# Mutations in an antibody Fv directed at ribosomal protein bS16

The target is small ribosomal subunit protein bS16 from Chitinophagaceae: MPVKIRLQRHGSKKRPFYFIVVADARSPRDGKFIQKLGTYNPLTVPASVQLDRQKALDWLHKGAQPTDTVRRILSFKGVLYLKHLLRGVKLGLFDDAAAMEKFQVWHSEHEAQLKKRQEANARDRRPRRPMAPTGPKRSES

The starting Fv, numbered sequentially along each chain, is: VH: EVQLVESGGGLVQPGGSLRLSCATSGYIFDVMSFHWVRQAPGKGLEWVASIKVRSGETNYNQRFKGRFTISLDKSKRTAYLQMNSLRAEDTAVYYCASSLLFGLQYWGQGTLVTVSS VL: DIQMTQSPSSLSASVGDRVTITCRASQSIRRRRLHALHWYQQKPGKAPKVLISYANLLQSGVPSRFSGSGSGTDFTLTISSLQPEDFATYYCQHSYSTPWTFGQGTKVEIK

Co-folded model of the target and the binder:
């Protein structure tokens, strides 16, 4: 039977909050599900994702089909990269230690970029008076 | 979800043999490995052996001097630990654990082996 | 074989305390940027549970009060604010080479 990984809406009308769930494709979107994999809060800045990578990877291996939005979440949390790396190990392109070295490089870069976005968002909270759209204007010497 | 269930523990006399089984009720990736880890009463964890699913490569803690043999039956999704020439100091809870890249991620609840006269 | 030495062997702490456990490998367990060091929690009568992989990679479902750091031979597990469910025994373990070895454990008890 087809199995989907999709978002299930929770929270209030103006403040949505989602469960990331595995469900039979024939089940109503907001009805029964087989397993909860995590949560997604789009209202935080940056958006908050809590995800069980191991359970998500297991369901992908079993052939569960993520929706487009869930696929982006899986990409953001590195699950799709892990899946790619495990394929490389299975094909004999590198061993499991090398796969984890590659993942740790990705994870370190990802965490650094996330920190930079959080710092930039903090700086941009205060409105600024209008100024020139670029750096300092050249002045006559 | 990956679940591991050990069986085959029990009471055995010194010099005896015992085969432990570790059956999974979940999936197995070809890139996973299975491990046996033991814990004597009141003591810490001791790694015993491992087997890689895809290659069949085995590795052993040399403390056991070839007395223990790990194997895997892929069709039954079951790993085994054959223990020979058992000694009193082999008395422990034996855990089956499996690894998919991130250390020993999945553990069974253990099976007790008691070696005494 | 690589020996893993934990310190302390036991400690007593109160809820809310910051707890630090150290682990030293007898030789480097580093492969380039990868540190083959993992942390486990074990409660009485239960199987161990992995908390942190590769020194600092927090596993899913593990609270953010747990963190890991270190490199080469010296590693640290930190619990920033101890909770009642955190009273357990903690093990470090290397997967750098065979045999894999565990530290002797650190028992964290309620004061």
């Amino acid at each position: 039977m087809p199995v989907k990984i999709r978002l299930q809406r929770h929270g209030s009308k103006k403040r949505p909050f989602y469960f990331i769930v595995v469900a039979d494709a024939r089940s109503p979107r907001d009805g029964k599900f087989i397993q909860k994999l995590g949560t997604y809060n789009p209202l935080t800045v940056p958006a908050s994702v809590q995800l069980d990578r191991q359970k998500a990877l297991d369901w992908l291996h079993k052939g569960a089909q993520p929706t487009d939005t869930v696929r982006r979440i899986l990409s953001f949390k590195g699950v799709l990269y892990l899946k790619h790396l495990l394929r490389g190990v299975k094909l004999g392109l590198f061993d499991d230690a090398a796969a984890m070295e590659k993942f740790q490089v990705w994870h370190s870069e990802h965490e650094a970029q996330l920190k930079k976005r959080q710092e930039a968002n903090a700086r941009d909270r205060r409105p600024r008076r209008p100024m020139a759209p670029t750096g300092p204007k050249r002045s006559e010497s | 979800e990956v679940q591991l269930v050990e069986s085959g523990g029990g009471l055995v006399q010194p010099g005896g043999s015992l085969r432990l089984s570790c059956a999974t009720s979940g999936y197995i990736f070809d890139v996973m490995s299975f491990h046996w880890v033991r814990q004597a009463p009141g003591k810490g964890l001791e790694w015993v052996a491992s087997i890689k699913v895809r290659s069949g490569e085995t590795n052993y803690n040399q403390r056991f001097k070839g007395r223990f043999t790990i194997s895997l039956d892929k069709s039954k999704r079951t790993a085994y630990l054959q223990m020979n020439s058992l000694r009193a100091e082999d008395t422990a809870v034996y855990y089956c654990a499996s690894s998919l890249l991130f250390g020993l991620q999945y553990w069974g609840q253990g099976t007790l082996v008691t070696v005494s006269s | 074989d690589i020996q893993m030495t934990q310190s302390p062997s036991s400690l007593s702490a109160s809820v809310g305390d910051r707890v630090t456990i150290t682990c030293r490998a007898s030789q480097s367990i580093r492969r380039r940027r990868l540190h083959a060091l993992h942390w486990y929690q074990q409660k009485p009568g239960k199987a161990p549970k992995v908390l942190i992989s590769y020194a600092n990679l927090l596993q899913s479902g593990v609270p953010s009060r747990f963190s890991g750091s270190g490199s080469g031979t010296d590693f640290t597990l930190t619990i920033s604010s101890l909770q009642p469910e955190d009273f357990a025994t903690y093990y470090c373990q290397h997967s750098y080479s065979t045999p894999w070895t565990f530290g002797q454990g650190t028992k964290v008890e309620i004061k």

All structures and binding effects described here are computed predictions, not experimental measurements.

## Heavy-chain p.Phe29Gln + p.Tyr106Lys

This mutant ranks far lower than the starting design, which is kept. Originally, Phe29 in CDR-H1 lies against target Leu57, Asp58 and His61, and Tyr106 in CDR-H3 hydrogen-bonds to target Gln54. With both rings replaced by flexible polar side chains, the complex cannot be modelled reliably, so neither loss can be assessed separately.

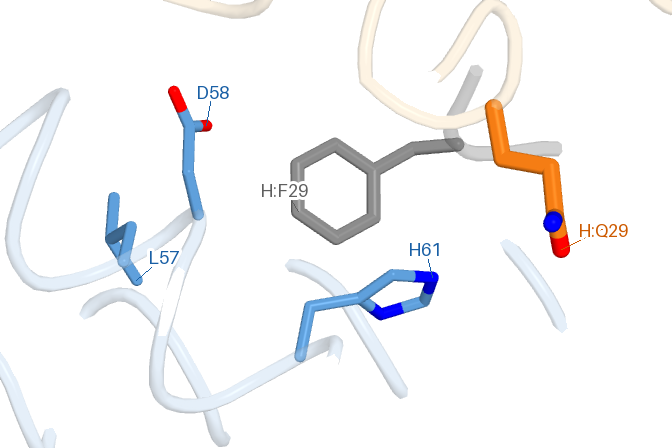
Heavy-chain p.Phe29Gln near target Leu57, Asp58 and His61, with the old side chain gray, the new one orange and target residues blue. Here and below, any dashes link polar atoms that lie close in one sampled model; a bond that most other predictions lack is treated as absent in the text.

## Heavy-chain p.Ile28Met + light-chain p.Arg32Lys

The pair is predicted to be beneficial and becomes the running best. In CDR-H1, Ile28 has no stable contact, whereas the longer Met28 reaches target His61 and Leu86, although heavy-chain Phe29 loses His61. In CDR-L1, Lys32 only grazes target Glu101, against which arginine rested. The added hydrophobic packing is a plausible source of the gain.

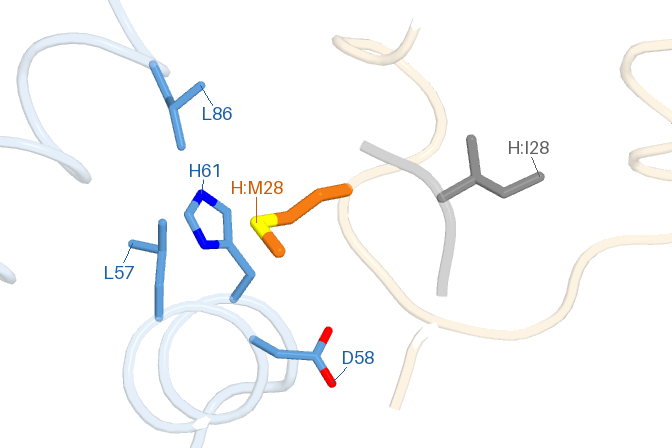
Heavy-chain p.Ile28Met with target Leu57, Asp58, His61 and Leu86.

## Light-chain p.Leu34Tyr + p.Ser60Lys

These mutations rank far below the running best and are discarded. Tyr34 in CDR-L1 keeps leucine's contact with target Met100 and adds Glu101 and Gln104. In CDR-L2, Lys60 rests on target Asp52 without serine's hydrogen bond, and light-chain Leu57 loses target Phe103. The larger side chains may crowd the interface.

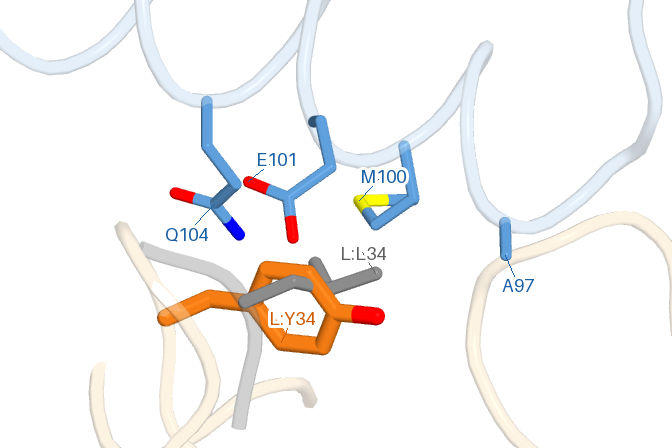
Light-chain p.Leu34Tyr with target Ala97, Met100, Glu101 and Gln104.

## Light-chain p.Asn56Tyr + p.Ser60Gly

The mutant ranks higher, and both CDR-L2 mutations are carried forward. Tyr56 gives up asparagine's hydrogen bond to target Gln104 and finds no lasting partner, while Gly60 gives up serine's bond to target Asp52. Light-chain Leu57 loses target Phe103, and heavy-chain Arg54 gains target Gly92. These contacts do not readily explain the improvement.

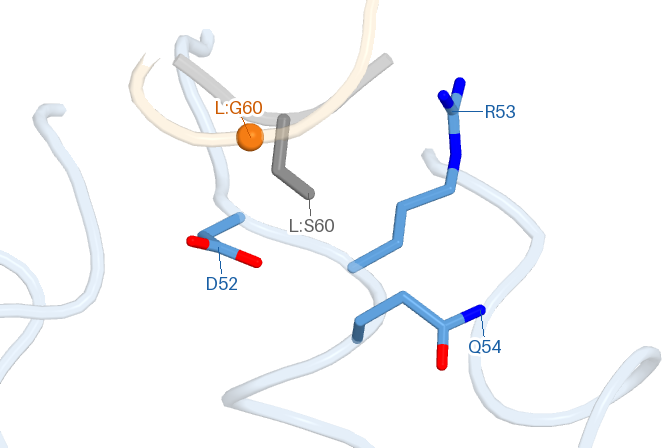
Light-chain p.Ser60Gly with target Asp52, Arg53 and Gln54.

## Heavy-chain p.Asp30Glu + p.Arg54Lys and light-chain p.Leu57Ile

Together these are predicted to be beneficial, giving a new running best. Glu30 in CDR-H1 loses aspartate's salt bridge to target Lys90. In CDR-H2, Lys54 hydrogen-bonds to the backbone of target Lys90, whereas arginine bonded to that of Val89 and lay against Lys90 and Gly92. Ile57 in CDR-L2 keeps target His107 and recovers Phe103.

Elsewhere, heavy-chain Tyr27 gains a hydrogen bond to target Gln54 and packing against Leu57 and Asp58. Heavy-chain Gln105 loses its bond to that glutamine, and heavy-chain Met28 leaves target Leu57 and His61. No single mutation can be credited from this comparison.

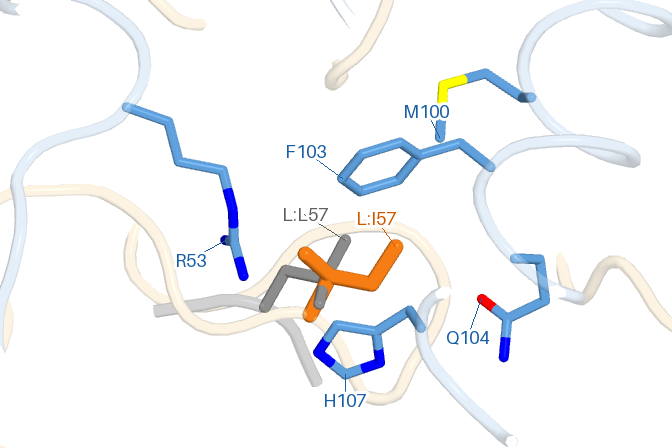
Light-chain p.Leu57Ile with target Met100, Phe103, Gln104 and His107.

## Light-chain p.Leu34Glu + p.Gly60Gln

A strongly deleterious effect is predicted, and neither mutation is kept. Glu34 merely brushes target Met100, on which leucine packed, and brings negative charge near target Glu101. Gln60 presses against target Asp52, which glycine scarcely reaches. Lost hydrophobic contact or added bulk may outweigh a new salt bridge between light-chain Lys32 and target Glu101.

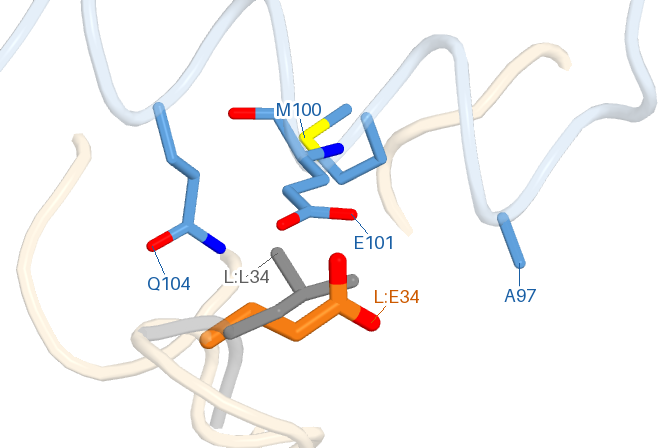
Light-chain p.Leu34Glu with target Ala97, Met100, Glu101 and Gln104.

## Heavy-chain p.Met28Ile + light-chain p.Ile57Leu

This double reversion ranks lower and is dropped. Heavy-chain Ile28 touches target His61 instead of Leu86, while light-chain Leu57 still meets target Phe103 and His107. Heavy-chain Tyr27 loses target Gln54 and Leu57, and heavy-chain Glu1 loses its backbone hydrogen bond to target Asp58. Contacts gained elsewhere apparently do not compensate.

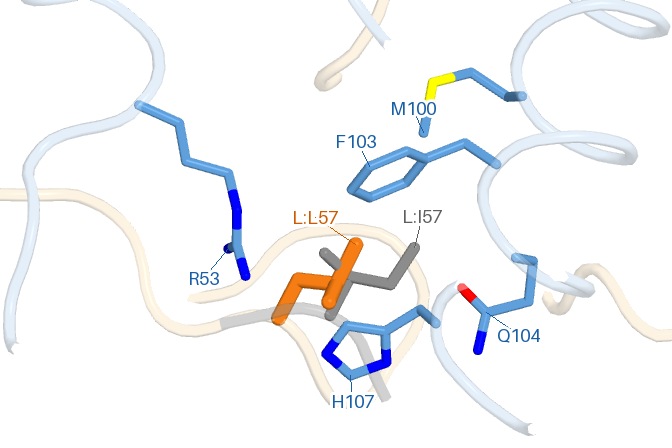
Light-chain p.Ile57Leu with target Met100, Phe103, Gln104 and His107.

## Heavy-chain p.Val31Ile + light-chain p.Leu58Asp

The predicted effect is neutral, leaving the running best unchanged. Ile31 in CDR-H1 adds target Leu86 to valine's contacts with Val89 and Lys90. In CDR-L2, where Leu58 only skims target Arg53, Asp58 makes a backbone hydrogen bond with that residue and another bond with target His107. Repulsion from nearby target Glu111 may offset these additions.

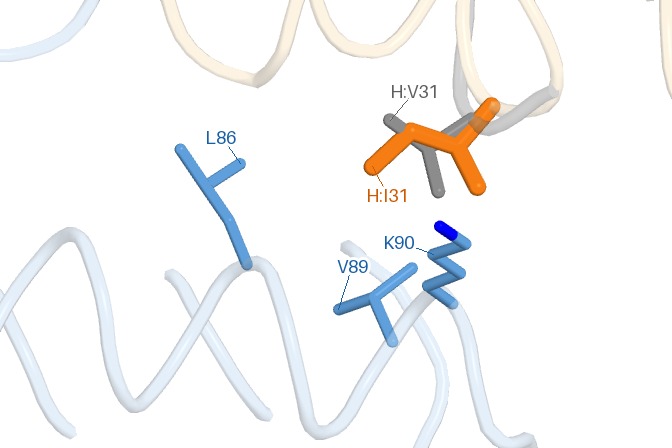
Heavy-chain p.Val31Ile with target Leu86, Val89 and Lys90.

## Heavy-chain p.Val31Ile + light-chain p.Arg31Tyr

This mutant ranks about level with the running best and is not adopted. Heavy-chain Ile31 again adds target Leu86. In CDR-L1, Tyr31 exchanges arginine's glancing contact with target Glu101 for packing on Ala97. The extra hydrophobic contact seems to offer little.

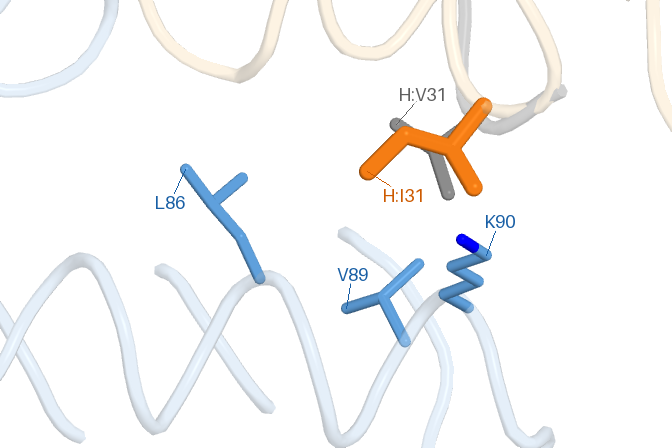
Heavy-chain p.Val31Ile beside target Leu86, Val89 and Lys90.

## Heavy-chain p.Tyr106Asn + light-chain p.Gly60Arg

The ranking falls sharply, so both mutations are rejected. Heavy-chain Asn106, probably too short, loses tyrosine's hydrogen bond to target Gln54. Light-chain Arg60 forms a salt bridge with target Asp52 that glycine cannot offer, but this favorable charge pairing does not rescue the mutant.

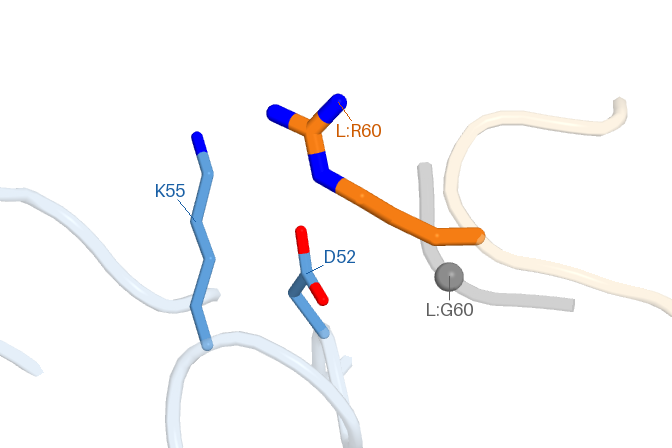
Light-chain p.Gly60Arg with target Asp52 and Lys55.

## Heavy-chain p.Glu30Asp + light-chain p.Ile57Leu

These reversions are predicted to be deleterious and are set aside. Heavy-chain Asp30 restores the salt bridge to target Lys90, and light-chain Leu57 retains target Phe103 and His107. However, heavy-chain Tyr27 loses target Gln54, Leu57 and Asp58 and gains Lys62. The light-chain leucine may subtly alter how the whole Fv sits.

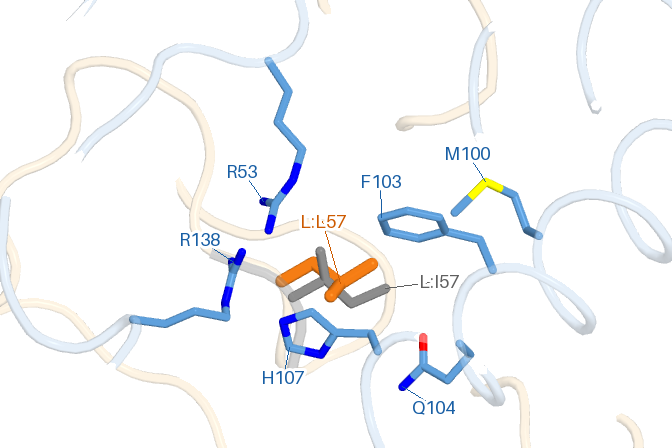
Light-chain p.Ile57Leu with target Met100, Phe103, Gln104 and His107.

## Light-chain p.Ile57Phe + p.Gly60Lys

The combination ranks much lower and is not retained. Phe57 adds target Gln104 to isoleucine's contacts with Phe103 and His107, and Lys60 lies against target Asp52, while heavy-chain Tyr27 loses target Leu57. Every mutant with a long side chain at light-chain 60 has fallen steeply, which suggests limited room there, although each carries a second mutation.

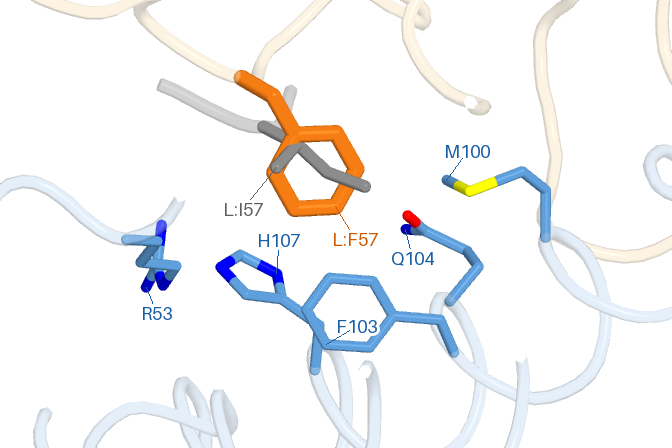
Light-chain p.Ile57Phe with target Met100, Phe103, Gln104 and His107.

## Light-chain p.Ile57Leu + p.Ser97Asn

The mutant ranks lower, and the running best stands. Position 97 in CDR-L3 has no stable target contact as either residue. Leu57 keeps target His107 but loses Phe103, and heavy-chain Tyr27 again loses target Gln54, Leu57 and Asp58. The same decline alongside different partner mutations implicates the leucine, suggesting that β-branched isoleucine fits better.

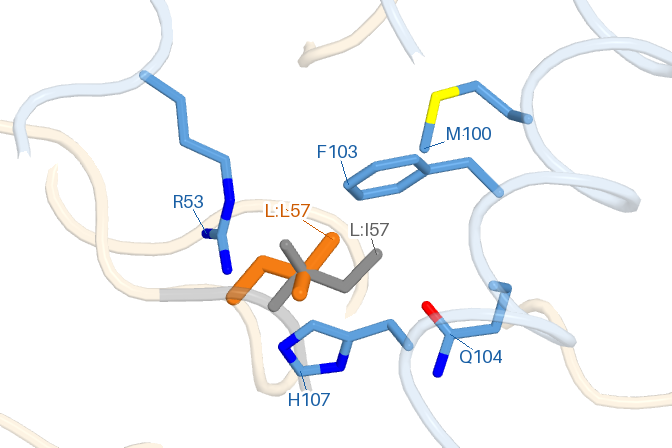
Light-chain p.Ile57Leu beside target Met100, Phe103, Gln104 and His107.

## Heavy-chain p.Met28Pro + p.Val31Ile

The predicted effect is deleterious, and the pair is discarded. Pro28 loses methionine's contact with target Leu86, although Ile31 reaches that residue, and heavy-chain Tyr27 loses target Gln54, Leu57 and Asp58. Because p.Val31Ile occurs in neutral mutants, proline is the likelier cause, perhaps by constraining the CDR-H1 backbone.

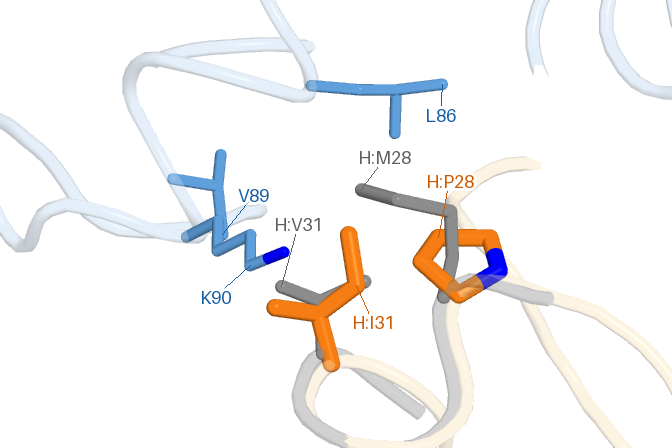
Heavy-chain p.Met28Pro + p.Val31Ile with target Leu86, Val89 and Lys90.

## Heavy-chain p.Tyr106Asp + light-chain p.Leu58Asn

This pair ranks below the running best and is dropped. Heavy-chain Asp106 loses tyrosine's hydrogen bond to target Gln54, although heavy-chain Gln105 regains one. Light-chain Asn58, like leucine, hardly reaches target Arg53. Removal of the tyrosine is therefore the more probable cause.

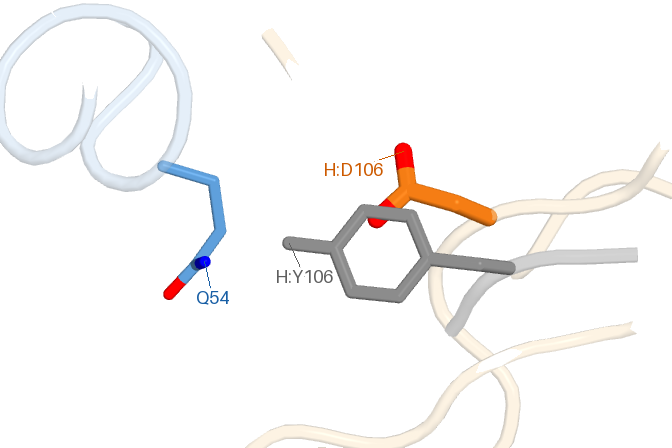
Heavy-chain p.Tyr106Asp with target Gln54.

## Light-chain p.Arg33Leu + p.Ile57Asn

The mutations are predicted to be strongly deleterious and are not kept. Leu33 in CDR-L1 packs against target Val105, which arginine only brushes. Asn57, however, keeps just marginal contact with target Phe103 and His107, and heavy-chain Tyr27 loses target Gln54 and Leu57. A polar amide probably suits these rings poorly, and a new salt bridge from heavy-chain Lys52 to target Asp96 does not make up the difference.

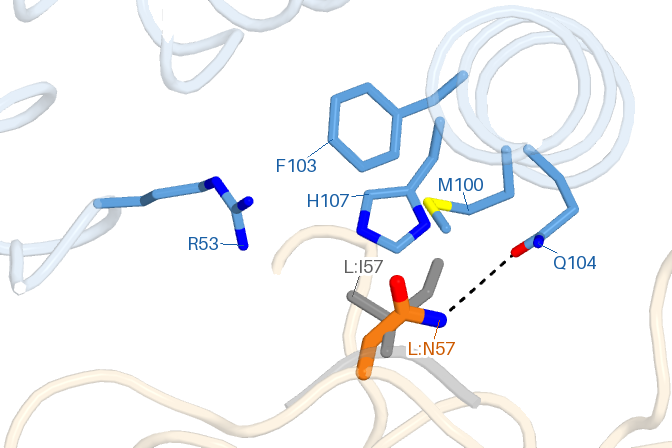
Light-chain p.Ile57Asn with target Met100, Phe103, Gln104 and His107.

## Heavy-chain p.Leu101Met + p.Gln105Leu

This CDR-H3 mutant ranks lower and is rejected. Met101 keeps leucine's contacts with target Leu86 and Met100 but exchanges Asp96 for Ala99. Leu105 lies against target Gln54, which glutamine only grazes, but its side chain cannot hydrogen-bond. Heavy-chain Leu100 loses target Leu86, suggesting disturbed hydrophobic packing.

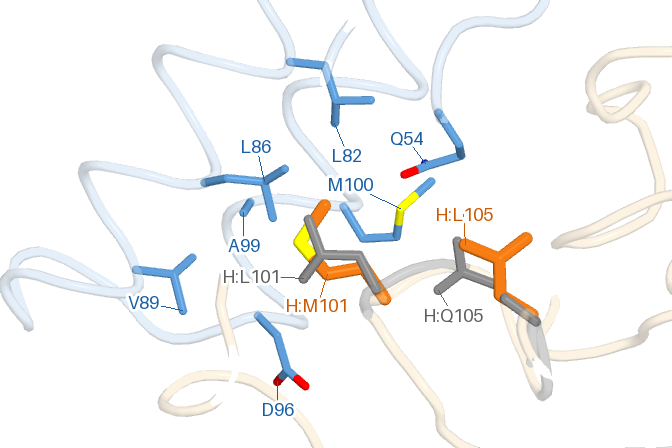
Heavy-chain p.Leu101Met + p.Gln105Leu with target Gln54, Leu86, Asp96, Ala99 and Met100.

## The final design and the preferences of bS16

The overall best carries heavy-chain p.Ile28Met + p.Asp30Glu + p.Arg54Lys and light-chain p.Arg32Lys + p.Asn56Tyr + p.Leu57Ile + p.Ser60Gly. It ranks far higher than the starting design, and its interface is modelled with confidence.

Its sequences are: VH: EVQLVESGGGLVQPGGSLRLSCATSGYMFEVMSFHWVRQAPGKGLEWVASIKVKSGETNYNQRFKGRFTISLDKSKRTAYLQMNSLRAEDTAVYYCASSLLFGLQYWGQGTLVTVSS VL: DIQMTQSPSSLSASVGDRVTITCRASQSIRRKRLHALHWYQQKPGKAPKVLISYAYILQGGVPSRFSGSGSGTDFTLTISSLQPEDFATYYCQHSYSTPWTFGQGTKVEIK

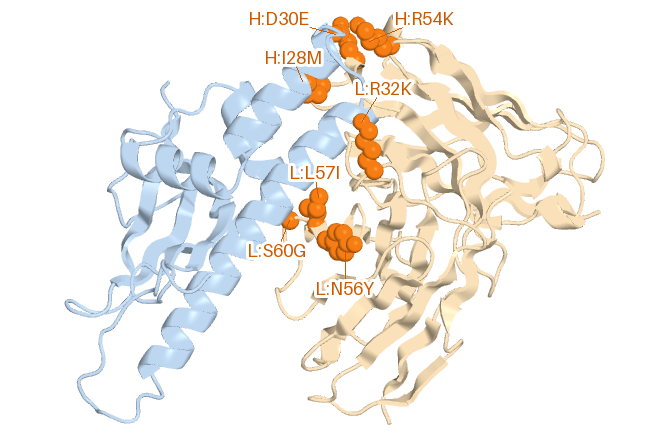
The final complex, with the target pale blue, the binder pale orange and side chains that differ from the start as orange spheres.

The predictions favor hydrophobic side chains against the target's helical surface at Leu82, Leu86, Val89, Met100 and Phe103. Heavy-chain Met28, Val31, Leu100, Leu101 and Phe102 and light-chain Leu34 and Tyr54 supply this packing, while light-chain Ile57 covers target Phe103 and His107. Polar contacts come from heavy-chain Tyr27 and Tyr106 at target Gln54, heavy-chain Glu1 at target Asp58, and heavy-chain Lys54 at the backbone of target Lys90.

Because mutations are made in combination, individual preferences remain inferences. The predictions favor methionine at heavy-chain 28, tyrosine at heavy-chain 106, isoleucine at light-chain 57 and a small residue at light-chain 60. They argue against proline at heavy-chain 28, tyrosine or glutamate at light-chain 34, long side chains facing target Asp52, and mutations that displace heavy-chain Tyr27. New salt bridges are not enough to improve predicted binding in these mutants, and preserving the hydrophobic fit and the tyrosine hydrogen bonds appears to matter more.